# Nanobody variants against the BRCT domain of Campylobacter curvus DNA ligase

The target, the BRCT domain of Campylobacter curvus DNA ligase: ITQNAFSGKSVVITGTLSRPRDEIKAELEGYGAKVVGSVSKKTDFVLAGSNAGSKLQKAVELGVRVIDEGEFERLKLEI

The starting nanobody, numbered sequentially along its chain: QVQLVESGGGLVQAGGSLRLSCAASGRTSSIFAMGWFRQAPGKEREIVGAILIKYGLTYYADSVRGRVTISRDYAQNTVYLQMNSLKPEDTAVYYCAAVRSSFLLGRHMLGQVDYWGQGTQVTVSS

Predicted structure:
């Protein structure tokens, strides 16, 4: 049985990423993630780029896992 | 490898202030978050607060909220813990901690720490 870090997970994207947001969203959805627009306690993680704003602050306040693009690329290698 | 060196500990009167520093060296570009923990004799190590290095966002434990501030100096790879209105209950060894990968802030950060400093003693006299 193959697991990946994204399958079945709800993810919020925030800030400026190295690639267009729509490409990152499609990639995450391809791995089985659900990309959502707002952060809640049910959010599995936030993918944060540069100049991330209020969504990142909300994630920190709610204790939601935060990853940056480097960590995203690292986790993809584990698929 | 990352090395963390704390400084600024010492003896201070109740109601006083103290500023701790944590200088990071080595492969510091891999650090995602840094935090401060403390451990009093006979107690478990507990989080004081944390900062997401790239974003400057801070988390503080309820026991210290309103009395401490975490800040950073990118030029020196240094994170500070400013403590005000100190109480005898704040007496502990204070540890700097760093995390390389994604994490949950708050109480769960302890299980994700990749690097610890040696600790610096803070003693608050009444």

None of these binders was made or assayed, so every structure and effect on binding is a prediction.

## 1. S102G and F103D

Mutating these CDR3 neighbors was predicted to leave the stability of the complex about unchanged, so the starting design remained the baseline. S102 had hydrogen-bonded to target R65 and rested against I67 and E71, which glycine only grazed. D103 gave up the phenylalanine's backbone hydrogen bond with target V66 but formed a salt bridge with R65, while binder S101 gained a hydrogen bond to target E71. Gains and losses may have canceled.

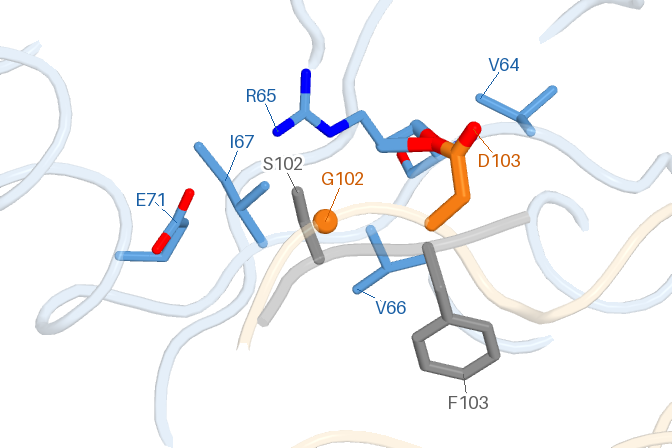
S102G and F103D near target R65, V66, I67 and E71, with old side chains in gray, new ones in orange and target residues in blue. Each close-up shows one of several predicted models, with close polar atoms joined by dashes; only those that persist from model to model count as bonds in the text.

## 2. S102G and L104I

No appreciable change in stability was predicted for this pair, and the baseline stood. Glycine again lost the serine's hydrogen bond to target R65, while I104 kept the leucine's contacts with target G63 and R65 but not V64. That hydrogen bond therefore seemed dispensable.

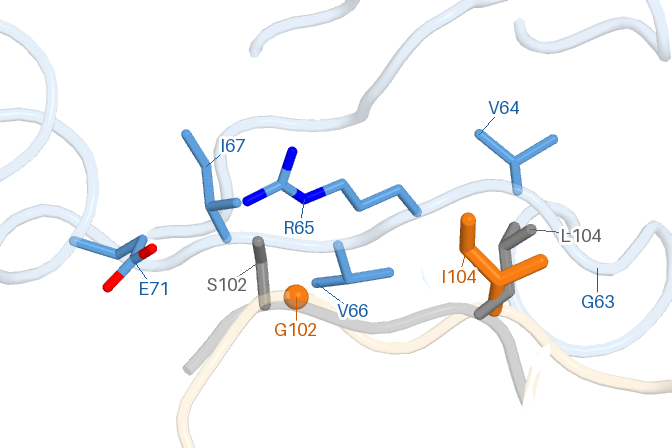
S102G and L104I beside target G63 through I67 and E71.

## 3. L52I and S102R

These mutations were predicted to destabilize the complex and were dropped. The variant could not be placed reliably, leaving only the old contacts to reason from. In CDR2, L52 had touched target V60 and V66, a fit that a β-branched isomer might spoil. Arginine at 102 would also bring positive charge near target R65.

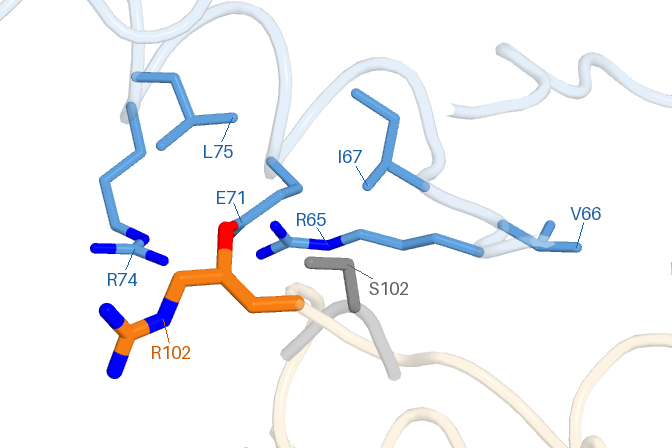
S102R with target R65, I67, E71 and R74.

## 4. F32L and L52M

Although both residues stayed hydrophobic, the prediction was a less stable complex, and neither mutation was kept. F32 in CDR1 had lain against target V66, I67 and D68, sharing V66 with binder L52. A smaller leucine and a more flexible methionine may have covered this patch less well, though the modelled pose was too uncertain to tell.

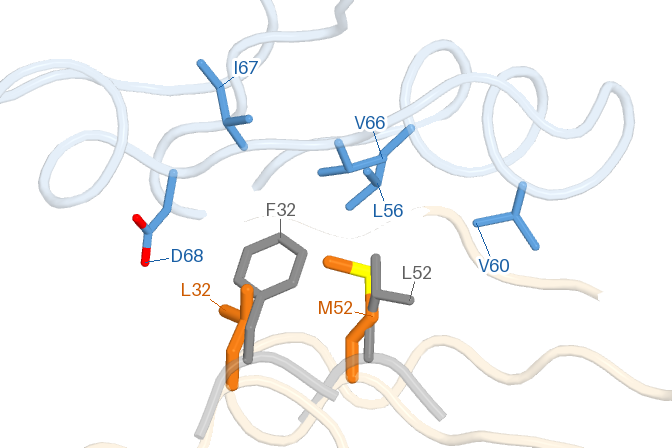
F32L and L52M around target V60, V66, I67 and D68.

## 5. Y55N and Y59D

Replacing these CDR2 tyrosines was predicted to destabilize the complex, so the baseline was retained. Y55 had hydrogen-bonded to the backbone of target A48 and G49 and nestled against A48, A52 and L56, whereas Y59 only brushed target V60. No dependable pose emerged, but asparagine probably lacked the tyrosine's reach, and aspartate would be a poor partner for valine.

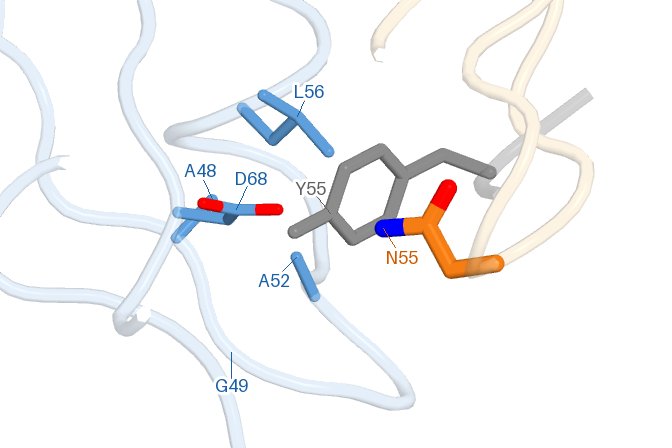
Y55N with target A48, G49, A52 and L56.

## 6. Y55L and L57F

With these CDR2 mutations, predicted stability stayed roughly level, and the baseline did not change. L55 lost the tyrosine's hydrogen bonds but lay against target A48, G49 and D68, while F57 covered target L56, Q57 and V60 as leucine had. Binder Y59 also settled onto target V60. Nonpolar contact may have made up for the missing hydrogen bonds.

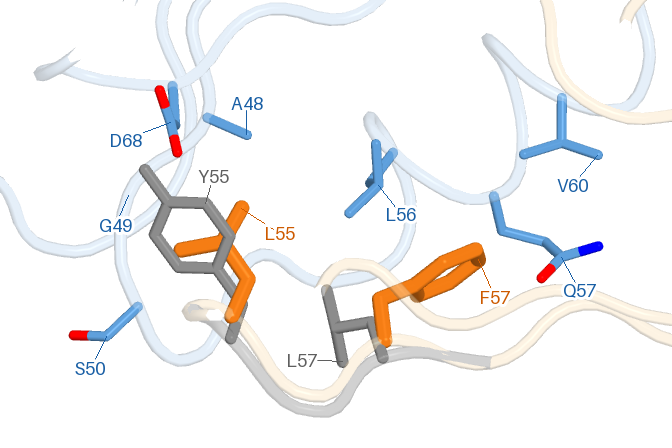
Y55L and L57F near target A48, G49, L56, Q57 and V60, with the old binder laid onto the new pose.

## 7. F32I and S101V

This variant was predicted to destabilize the complex and was set aside, with no trustworthy pose to examine. Isoleucine removed the CDR1 ring that had met target V66 through D68. In CDR3, valine put a nonpolar group where serine had skimmed the charged target residues E71 and R74. Either could have been costly.

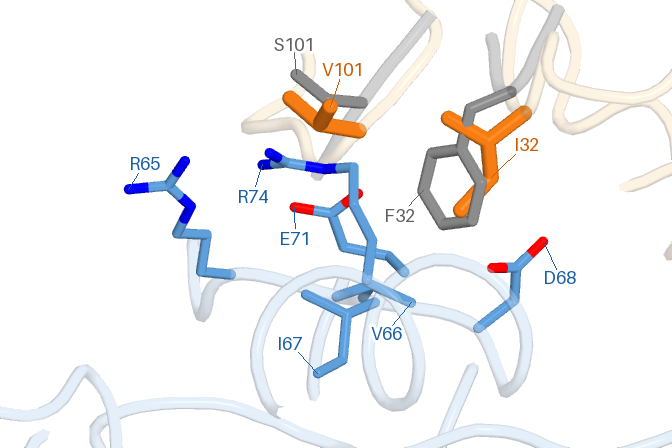
F32I and S101V with target V66, I67, D68, E71 and R74.

## 8. K54D and S101D

Introducing two aspartates was predicted to destabilize the complex, and both were discarded. K54 in CDR2 had formed a salt bridge with target D68, and S101 had sat near target E71. The new pose was unresolved, but repulsion is plausible, since each mutation would bring negative charge toward a target carboxylate.

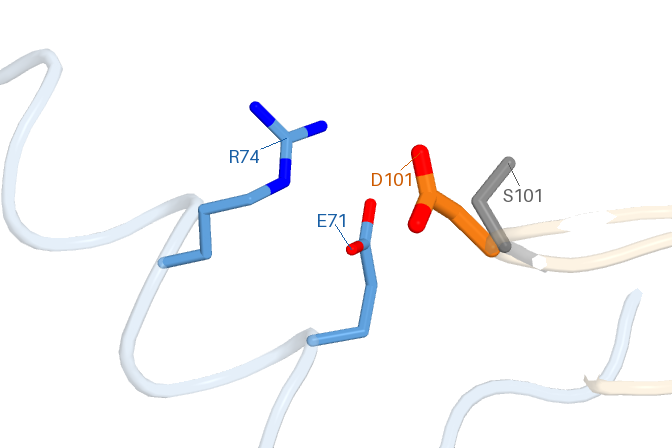
S101D with target E71 and R74.

## 9. F103D and G106F

Together these CDR3 mutations were predicted to stabilize the complex greatly, and the variant became the baseline. D103 exchanged the backbone hydrogen bond with target V66 for a salt bridge with R65, and touched I67 and E71 despite sharing the latter's charge. F106 reached target V60, where glycine had made no lasting contact.

The loop appeared to reseat. Binder S102 now hydrogen-bonded to target D68, both backbone to backbone and through a side chain, while binder F32 loosened from target V66 and D68. F103D had brought no net gain in variant 1, so the benefit may depend on the company of F106 or S102.

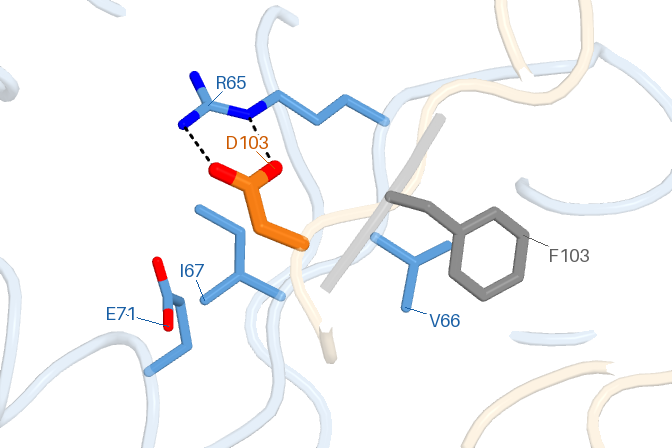
F103D with target R65, V66, I67 and E71, with the old binder laid onto the new pose.

## 10. Y55T and L105F

Against the new baseline, this pair was predicted to destabilize the complex and was not adopted. T55 made no persistent contact, giving up the tyrosine's hold on target A48, G49, A52 and L56. Unlike leucine earlier, threonine was perhaps too short to compensate. In CDR3, F105 leaned on target R65 as L105 had, but binder S102 lost its backbone hydrogen bond with target D68.

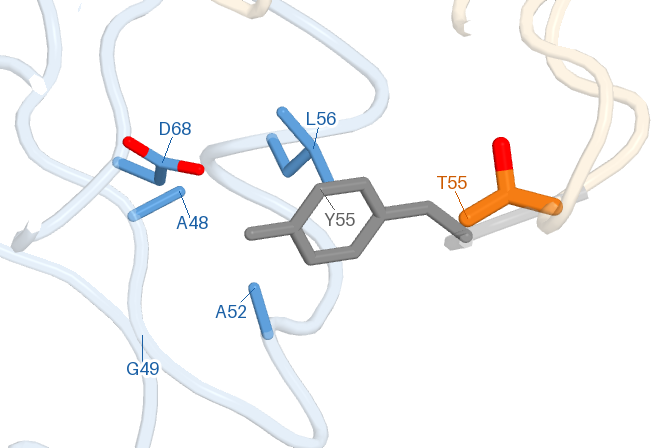
Y55T with target A48, G49, A52 and L56.

## 11. L52K and S102N

A large destabilization was predicted here, and the baseline was kept. The variant had no convincing binding mode. Lysine would put a charge where L52 had lightly touched the nonpolar target V60, and asparagine might have disturbed the serine's hydrogen bonding with target D68.

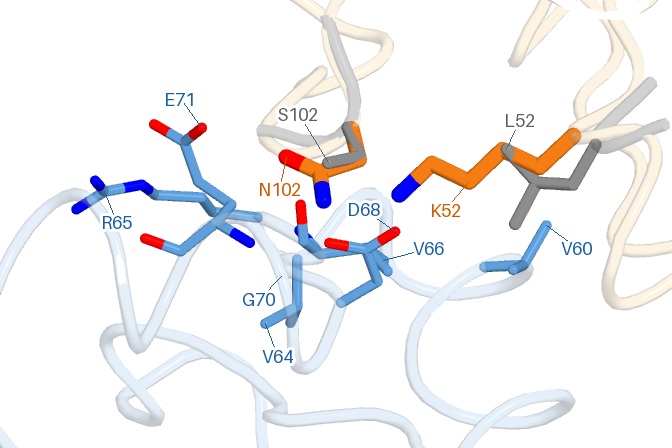
L52K and S102N near target V60, V66, D68 and E71, with the variant laid onto the earlier design's pose.

## 12. F32L and S102M

These mutations were predicted to destabilize the complex severely and were left behind. L32 only grazed target D68, where phenylalanine had also grazed V66. M102 kept the backbone hydrogen bond with D68 but lost the serine's additional one. Such small contact changes did not account for so large an effect.

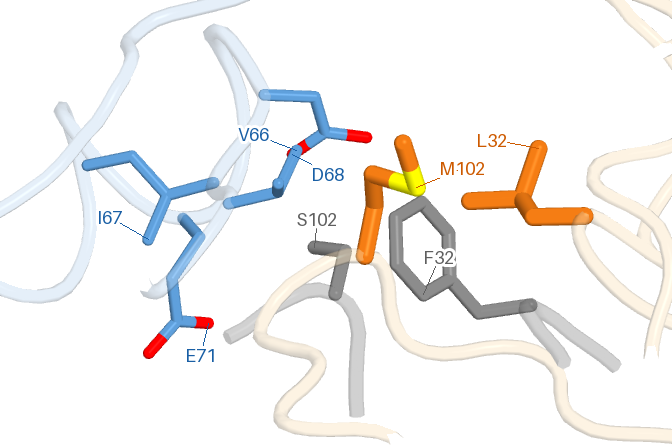
F32L and S102M with target V66, I67, D68 and E71.

## 13. S102G and L105N

This CDR3 pair was predicted to stabilize the complex and was carried into the baseline. G102 retained only the backbone hydrogen bond with target D68, suggesting that the serine hydroxyl was unnecessary. N105 lay against target R65 as leucine had, and an amide may better suit that charged neighbor. Binder F32 regained contact with target D68, while binder Y55 eased off target A48. Neither mutation could be credited alone.

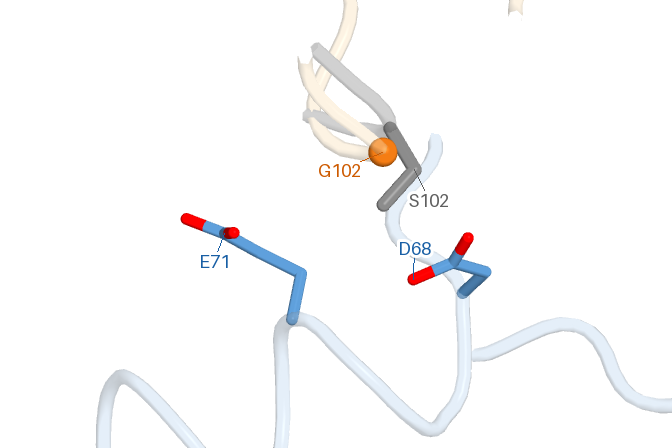
S102G with target D68 and E71.

## 14. D103E and R107K

Both CDR3 mutations preserved charge, yet they were predicted to destabilize the complex sharply, and the baseline held. E103 kept the salt bridge with target R65 and stayed near the like-charged E71, though it no longer rested against it. K107 touched target G63, where arginine had skimmed L62 and G63, and binder Y59 lost its contact with target G63. Aspartate's shorter reach or arginine's guanidinium may matter, but the contacts gave no clear explanation.

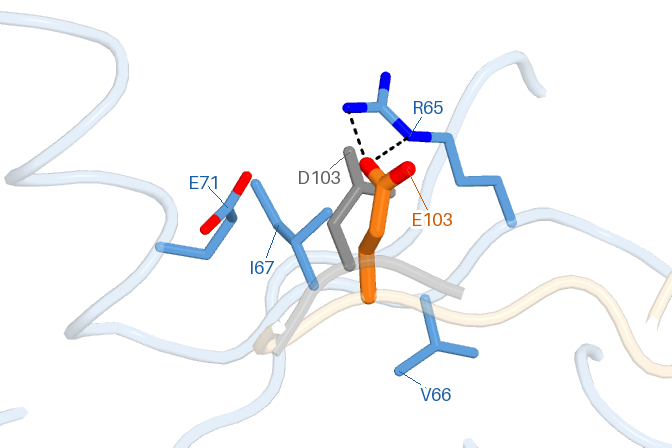
D103E with target R65, V66, I67 and E71.

## 15. G102L and L104V

Predicted stability was essentially unaffected by these CDR3 mutations, which were not retained. Positions 102 and 104 kept their backbone hydrogen bonds with target D68 and V66, respectively, and binder K54 and Y55 gained polar contacts with target D68. Main-chain pairing probably explains the tolerance, and it argues against bulk at 102 as the sole problem in variant 12.

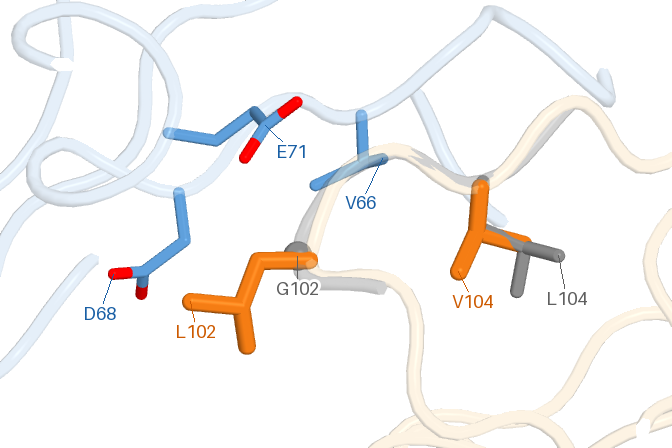
G102L and L104V with target V66, D68 and E71.

## 16. Y59W and S101R

These mutations were predicted to stabilize the complex, and both entered the baseline. In CDR2, W59 kept the tyrosine's contact with target V60 but lost that with G63. In CDR3, R101 formed a salt bridge with target E71, which serine had hardly reached, despite coming near the positive R74. The salt bridge is the more visible gain, though its share was not isolated.

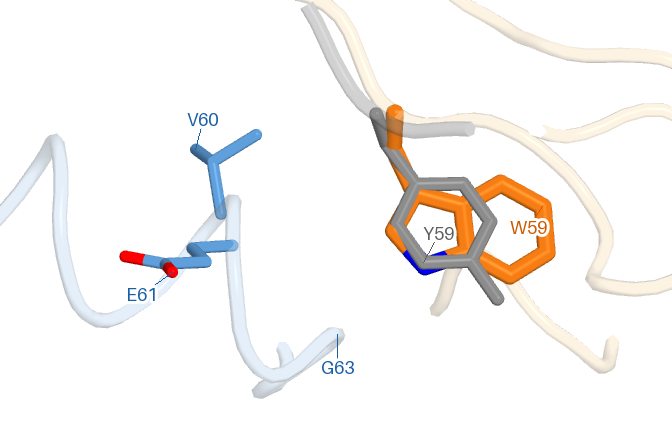
Y59W with target V60, E61 and G63.

## What the predictions favor

The best design combined Y59W, S101R, G102, D103, N105 and F106, the last four arising from S102G, F103D, L105N and G106F, and was predicted to form a far more stable complex than the starting nanobody.

Its sequence: QVQLVESGGGLVQAGGSLRLSCAASGRTSSIFAMGWFRQAPGKEREIVGAILIKYGLTWYADSVRGRVTISRDYAQNTVYLQMNSLKPEDTAVYYCAAVRRGDLNFRHMLGQVDYWGQGTQVTVSS

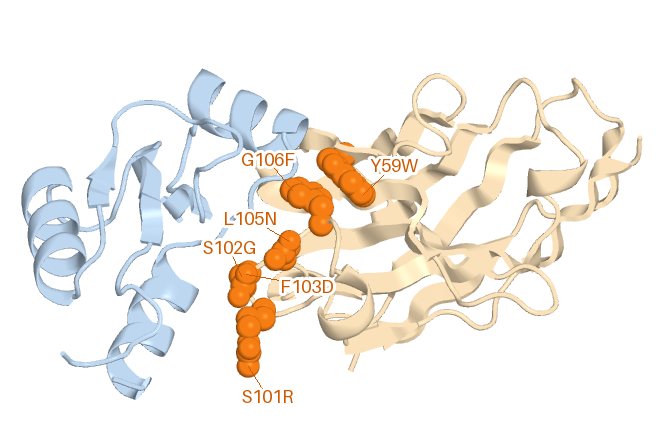
The final complex, with the target in pale blue, the binder in pale orange and side chains that differ from the start as orange spheres.

The predictions favor a CDR3 that pairs its backbone with the target's, through position 102 to D68 and position 104 to V66. Glycine or leucine served at 102, and leucine or valine at 104. Around this pairing they favor complementary charges, with R101 facing target E71 and D103 facing target R65. Binder N105 also lay against R65, and binder R107 hydrogen-bonded to the backbone of target L62 and G63.

The helical surface around target L56 and V60 favors large nonpolar side chains, supplied by binder L57, W59 and F106. Binder position 55 favors tyrosine, which reaches the backbone of target A48 and G49, although leucine was tolerated alongside F57.

Binder F32 and L52, against target D68 and V66, are best left alone, since every variant that changed either was predicted to bind less well. The predictions also discourage short polar residues at 55, aspartates at 54 and 101, and the seemingly conservative combination of D103E and R107K. All mutations came in pairs, so these preferences are firmer for combinations than for single residues.